The target is aspartate kinase from Bacillota.

Target sequence: MEKMLFSGVQSNSEVALIAIKGIKNQPGIAAKVFGAIAEEKINVELILQSIGRGENKDISFVVAQDEADHAVETLKKAFDEADYEDIISDKEVGIVSIVGAGMMSNSGAASKMFEALYNRGINIHLIYTSEIKITVLIKESRVERAVEALKEQFQE

Starting minibinder: GKLGMELSSKSPELTEKVKEIYEEYKDLDVPKEERAKYSNIISNKILAEAFKLGVKEYAVAVYFDD

Predicted starting complex, target first:
Amino acid sequence: MEKMLFSGVQSNSEVALIAIKGIKNQPGIAAKVFGAIAEEKINVELILQSIGRGENKDISFVVAQDEADHAVETLKKAFDEADYEDIISDKEVGIVSIVGAGMMSNSGAASKMFEALYNRGINIHLIYTSEIKITVLIKESRVERAVEALKEQFQE
Amino acid sequence: GKLGMELSSKSPELTEKVKEIYEEYKDLDVPKEERAKYSNIISNKILAEAFKLGVKEYAVAVYFDD
């Protein structure tokens, strides 16, 4: 087991969570969603799809906050209102990451992060993991407290 | 509140484990004051399964709708 090397806490409050809810679960539906977004040159950081929705699907992704309205309009043009239940845009979120070499090779790092946030009453909306960082999406109003909690937990 | 789960993973094995976790909790009616507790429990179960499988890159959302 490689030893984790903590490098710091990062945050970005200039993001938005976009979701298209209740679209028909057809072959290629995700490609259609992201094809439309890509044609407008909107960068997408994370892409998630719902579990257990049967014939309908929810697709969520994160964009820069200043692209949120553009993403919503793009989806409205690509899909008729009859083809989905709702399009969600939440600009009051932020992302917070702990960064370090071998981050996911350390079995305790993610658990320590989540416990630190839970102990501060910070609800985690989304978790993204990679080799070198663990990222959570939380309410924007909680970002500063999350950063402080994580610096304390990871000795920064 | 009704459980919602979303996933991004290239691992079919992790996807199947996440589906099993979803099925375990999908019928639970979680009051507002316990949503953070159950989101944490479910997220840690997913982390544990991903660690067992050696899956290092994935994204998951766990939430409760009204």
């Amino acid at each position: 087991m490689e030893k984790m090397l903590f490098s710091g806490v990062q945050s970005n409050s200039e993001v938005a969570l976009i979701a298209i809810k209740g679209i028909k679960n057809q072959p290629g539906i995700a490609a259609k969603v992201f094809g439309a977004i890509a044609e407008e040159k909107i960068n997408v950081e994370l892409i998630l799809q719902s579990i257990g929705r049967g014939e309908n699907k929810d697709i969520s992704f994160v964009v820069a906050q200043d692209e949120a309205d553009h993403a919503v309009e793009t989806l409205k043009k690509a899909f008729d209102e009859a083809d989905y239940e709702d399009i969600i845009s939440d600009k009051e979120v932020g992302i917070v990451s702990i960064v370090g070499a071998g981050m996911m090779s350390n079995s305790g790092a993610a658990s320590k992060m989540f416990e630190a946030l839970y102990n501060r009453g910070i609800n985690i909306h989304l978790i993204y993991t990679s080799e070198i960082k663990i990222t959570v999406l939380i309410k924007e109003s909680r970002v500063e407290r999350a950063v402080e909690a994580l610096k304390e937990q990871f000795q920064e | 509140g009704k459980l919602g789960m979303e996933l991004s993973s290239k691992s079919p094995e992790l996807t199947e484990k996440v589906k099993e976790i979803y099925e375990e909790y999908k019928d639970l009616d979680v009051p507002k004051e316990e949503r953070a507790k159950y989101s944490n429990i479910i997220s840690n179960k997913i982390l544990a399964e991903a660690f067992k499988l050696g899956v290092k890159e994935y994204a998951v959302a766990v939430y409760f709708d009204d």

All structures and effects on binding here are a computational model's estimates, presumably reasonable but not measured.

## Mutant 1: E6P

The binder edit E6P is predicted to be severely damaging. In the binder's first strand, E6 lies against target L48, Q49 and S50 and hydrogen-bonds to target S60. With proline, the binder cannot be placed reliably. Proline lacks an amide hydrogen and restricts the backbone, so it probably distorts this strand's pairing with the target.

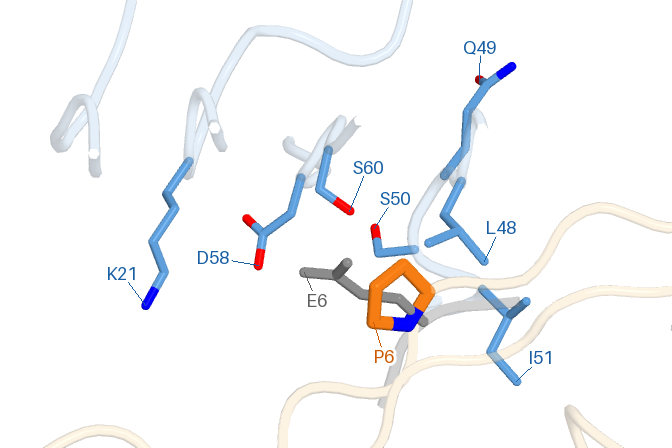
E6P near target L48, Q49, S50 and S60, with the old side chain gray, the new one orange and target residues blue. In every panel, a dashed line is a polar contact in that particular model; the text counts only contacts that most of the models share.

## Mutant 2: F51Y

F51Y scores above the start and becomes the running best. Either ring, in the binder's second helix, rests on target S107, and binder L47 now also reaches target S111. The hydroxyl may suit this polar spot, though it makes no new hydrogen bond to the target.

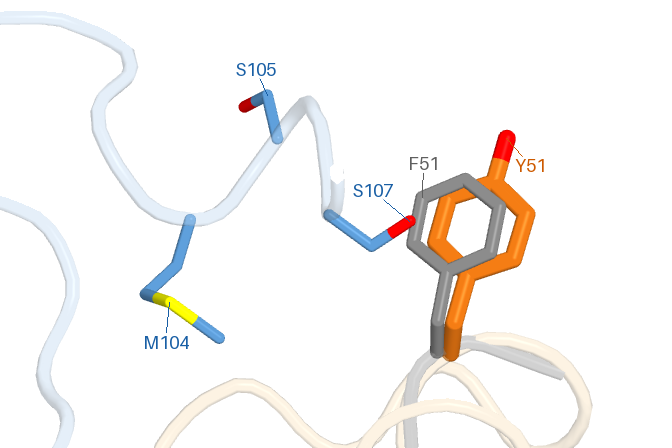
F51Y beside target M104, S105 and S107.

## Mutant 3: Y58S

Y58S scores below the running best. This second-strand position keeps its backbone pairing with target T129, but serine cannot cover that residue as the ring does. The binder's second helix also loses contact with target A110, S111 and Y118, suggesting that the ring helps position it.

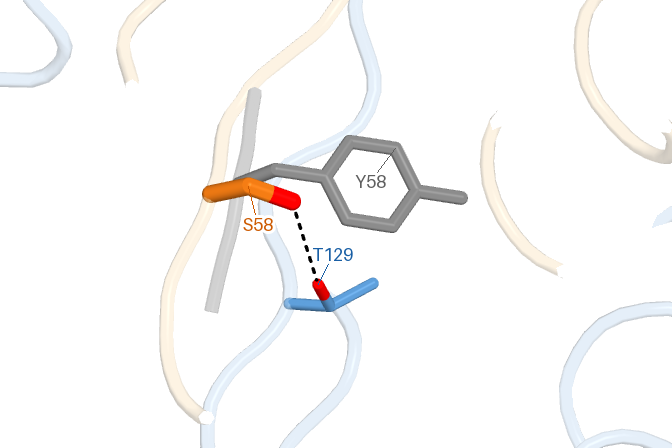
Y58S next to target T129.

## Mutant 4: E6T and N44S

Together, E6T and N44S are predicted to be damaging. Threonine preserves the first strand's packing but loses the hydrogen bond to target S60. In the second helix, serine gives up asparagine's bond to target S111 and only grazes target F114. Either loss could be responsible.

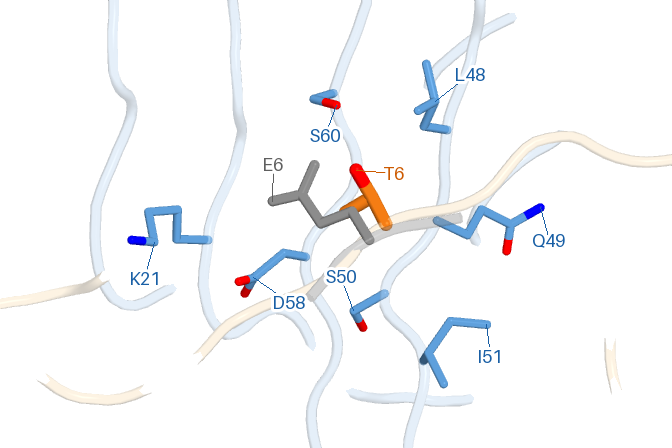
E6T with target L48, Q49, S50 and S60.

## Mutant 5: N44T

On its own, N44T scores below the running best. Like serine, threonine fails to bond to target S111, and binder L47 again loses contact with that residue. Both hydroxyl side chains are probably too short to replace asparagine's amide.

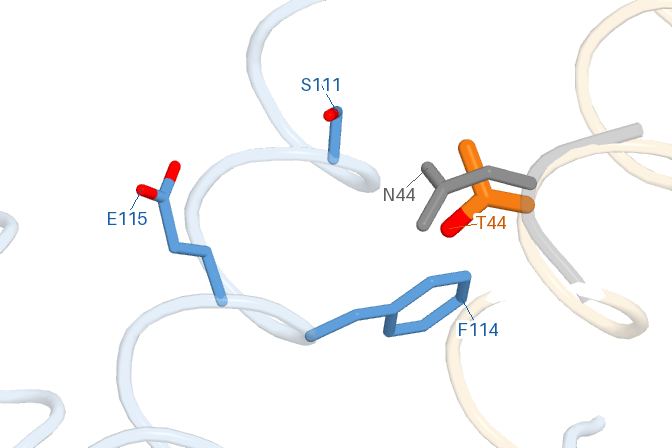
N44T near target S111, F114 and E115.

## Mutant 6: E6L and L47F

The pair E6L and L47F is predicted to be tolerated, leaving the running best unchanged. Leucine loses the bond to target S60 but touches target D58 without glutamate's like charge, perhaps an even trade. In the second helix, F47 keeps target M104 and A110 as neighbors and exchanges S111 for S107.

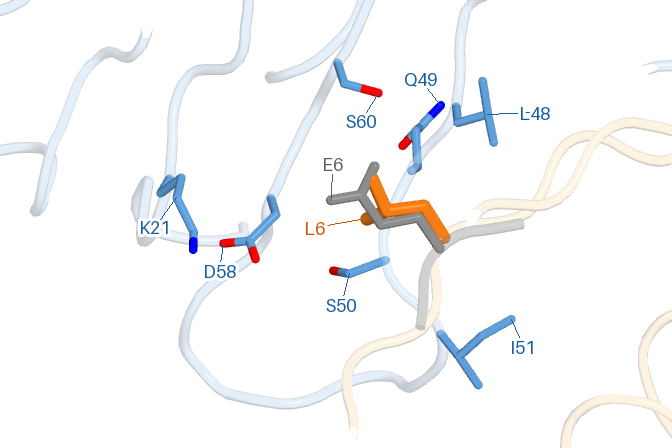
E6L among target L48, Q49, S50, D58 and S60.

## Mutant 7: V60A

V60A scores about level with the running best and is not carried forward. Alanine loses valine's packing against target I127, but the backbone hydrogen bond between the two strands survives, which seems sufficient in this design.

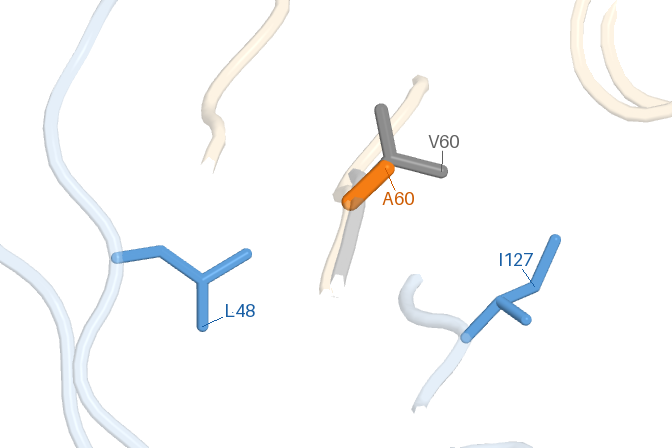
V60A beside target L48 and I127.

## Mutant 8: E6Q

E6Q is predicted to be tolerated, with no gain, so glutamate stays. Glutamine keeps the same packing and the bond to target S60 while removing the negative charge near target D58. That repulsion therefore appears to cost little.

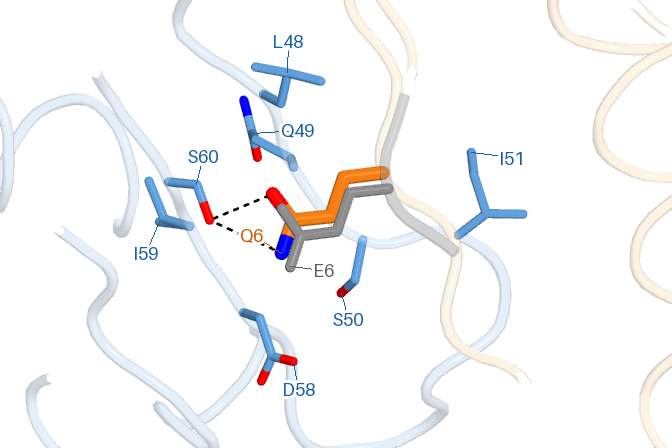
E6Q near target L48, S50, D58 and S60.

## Mutant 9: A61Q

With A61Q, the design scores below the running best. Both side chains sit against target L126 from the second strand, so the contacts do not explain the drop. A longer, polar group may fit poorly beside this leucine.

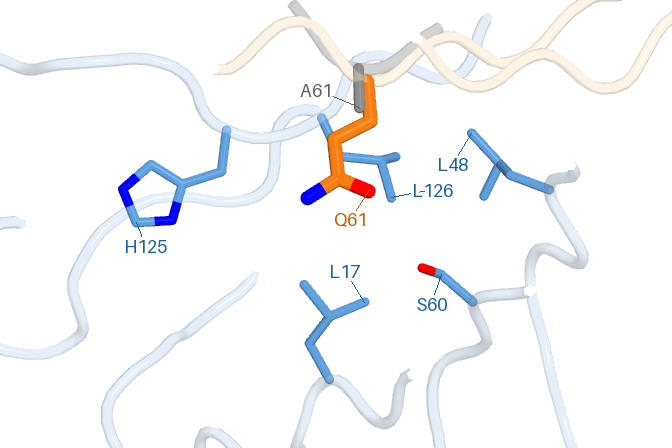
A61Q with target L48, H125 and L126.

## Mutant 10: S39K

S39K is predicted to be advantageous and joins F51Y in the running best. From the second helix, serine hardly reaches target I124, whereas lysine hydrogen-bonds to its backbone and to target N123. The likely benefit is reach, since the long side chain delivers a donor to this target loop.

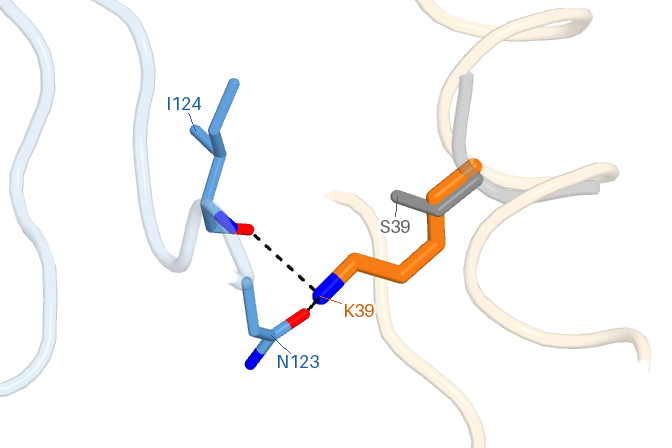
S39K beside target N123 and I124.

## Mutant 11: E6D and K56R

Combining E6D with K56R scores far below the running best. The shorter aspartate loses the bond to target S60 yet keeps a like charge near target D58. In the binder's loop, arginine retains the salt bridge to target E131 but loses a backbone bond to target S130. The two effects cannot be separated here.

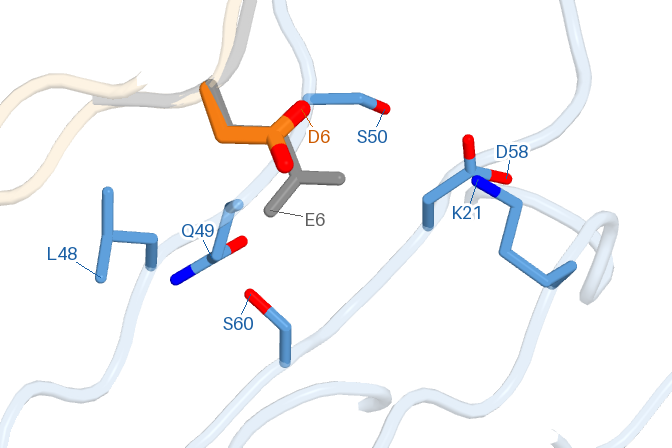
E6D near target L48, D58 and S60.

## Mutant 12: E6P and V60I

E6P with V60I is predicted to be severely damaging. Proline keeps only target L48 among glutamate's partners, while isoleucine preserves valine's packing and backbone bond with target I127. Given mutant 1, proline is the likelier cause.

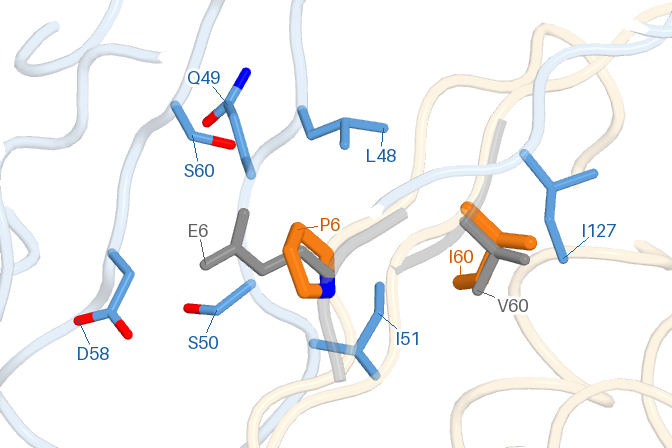
E6P and V60I with target L48, Q49, S50, S60 and I127.

## Mutant 13: E6G and E57Q

The mutant carrying E6G and E57Q scores far below the running best. Glycine has no side chain to lay across target L48, Q49 and S50, and may loosen the strand. In the binder's loop, Q57 loses glutamate's hydrogen bond and packing with target Y128. Both edits may contribute.

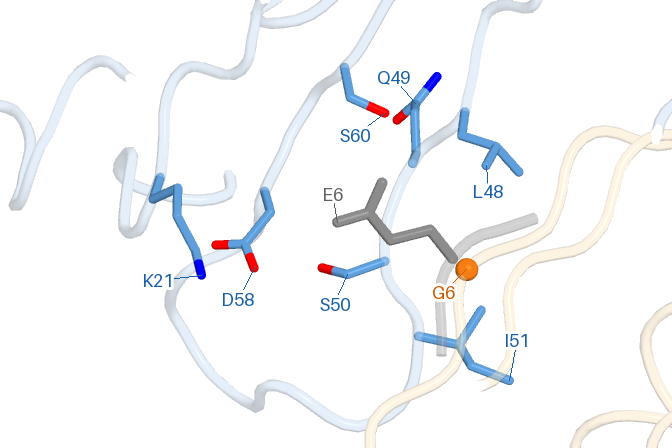
E6G opposite target L48, Q49, S50 and I51.

## Mutant 14: V60A

V60A, now made in the design containing K39, is predicted to be damaging. As in mutant 7, packing against target I127 disappears while the backbone bond remains. The contacts do not explain the different outcome, but tolerance in one design evidently need not carry over to another.

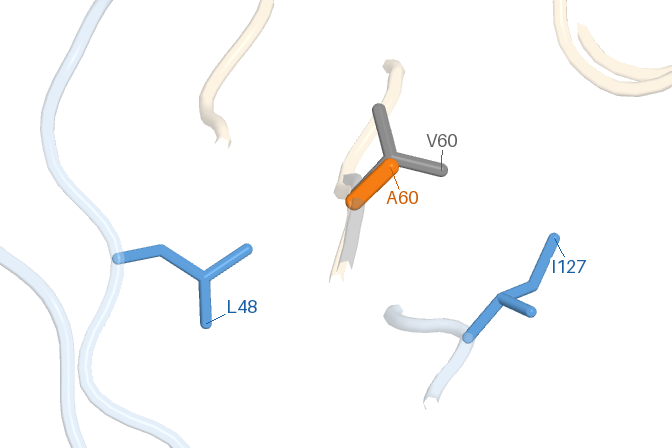
V60A near target L48 and I127.

## Mutant 15: S43Y and V60A

S43Y with V60A scores above the running best, and both edits are carried forward. In the second helix, S43 touches only target F114. Tyrosine spreads across target F114, I124 and I127 and hydrogen-bonds to the backbone of target I124 and H125. Binder A60 now also contacts target I127.

Because V60A alone scores below the same parent, the gain points to S43Y. Tyrosine seems well matched to this site, offering a ring for the hydrophobic patch and a hydroxyl for the backbone at its edge. Whether alanine helps by making room is untested.

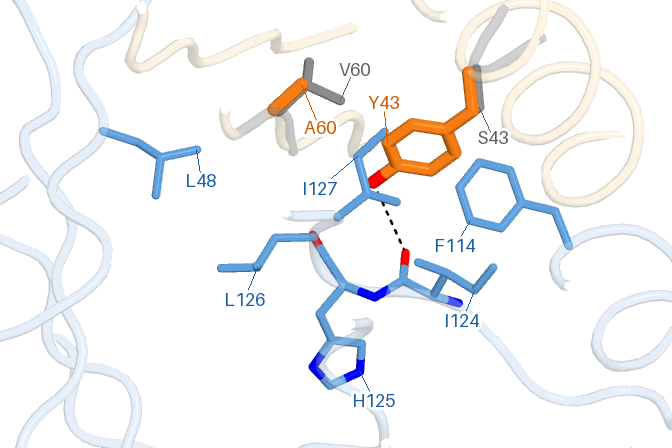
S43Y and V60A with target F114, I124, H125 and I127.

## Mutant 16: V62F

V62F is predicted to be severely damaging. This second-strand valine only skims target I124 and H125, and phenylalanine adds no real contact. Binder Y43 meanwhile loses its bond to the backbone of target I124, so the bulky ring may crowd the tyrosine's site.

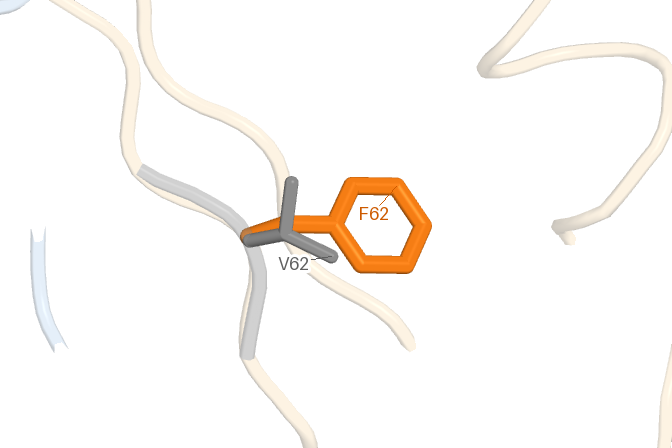
V62F, with no target residue close enough to be drawn.

## Mutant 17: E6L

E6L alone scores about even with the running best and is not kept. Leucine still covers target L48, Q49 and S50, and it trades the bond to target S60 for contact with target D58. That hydrogen bond thus appears dispensable when the side chain packs well.

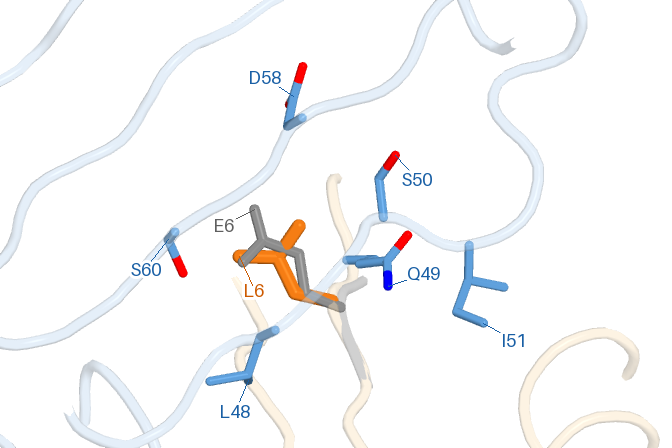
E6L beside target L48, Q49, S50 and D58.

## What the target wants

The best design overall is mutant 15, which carries S39K, S43Y, F51Y and V60A and scores far above the start.

Final sequence: GKLGMELSSKSPELTEKVKEIYEEYKDLDVPKEERAKYKNIIYNKILAEAYKLGVKEYAAAVYFDD

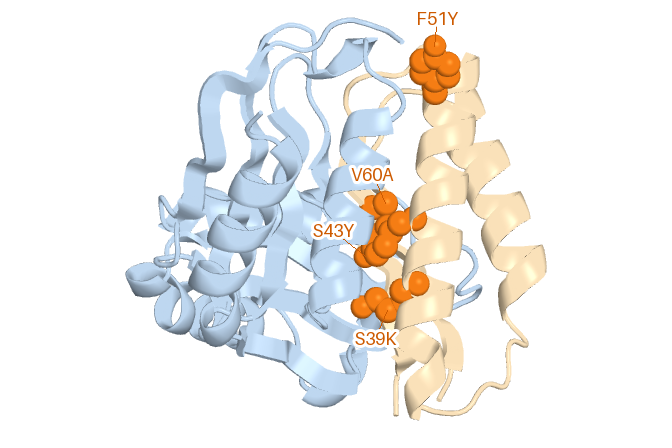
The final complex, with the target pale blue, the binder pale orange and the side chains changed by S39K, S43Y, F51Y and V60A as orange spheres.

The predictions favor a binder that pairs backbones with two stretches of the target: binder M5 and L7 with target I51 and Q49, and binder Y58 and A60 with target T129 and I127. Along these binder strands, position 6 accepts glutamate, glutamine or leucine, position 58 prefers tyrosine to serine, and positions 61 and 62 do better with alanine and valine than with the larger residues tried. Alanine at 60 depends on context and works alongside Y43.

The predicted gains come from the binder's second helix. It favors a long donor at 39 for target N123 and I124, tyrosine at 43 for the patch around target F114, and tyrosine at 51 beside target S107. Asparagine at 44 is worth keeping for its bond to target S111.

In the binder, the predictions disfavor proline at 6, threonine at 44, glutamine at 61 and phenylalanine at 62. Glycine, aspartate and threonine at 6 are also suspect, as are N44S, K56R and E57Q, although each is seen only alongside another edit.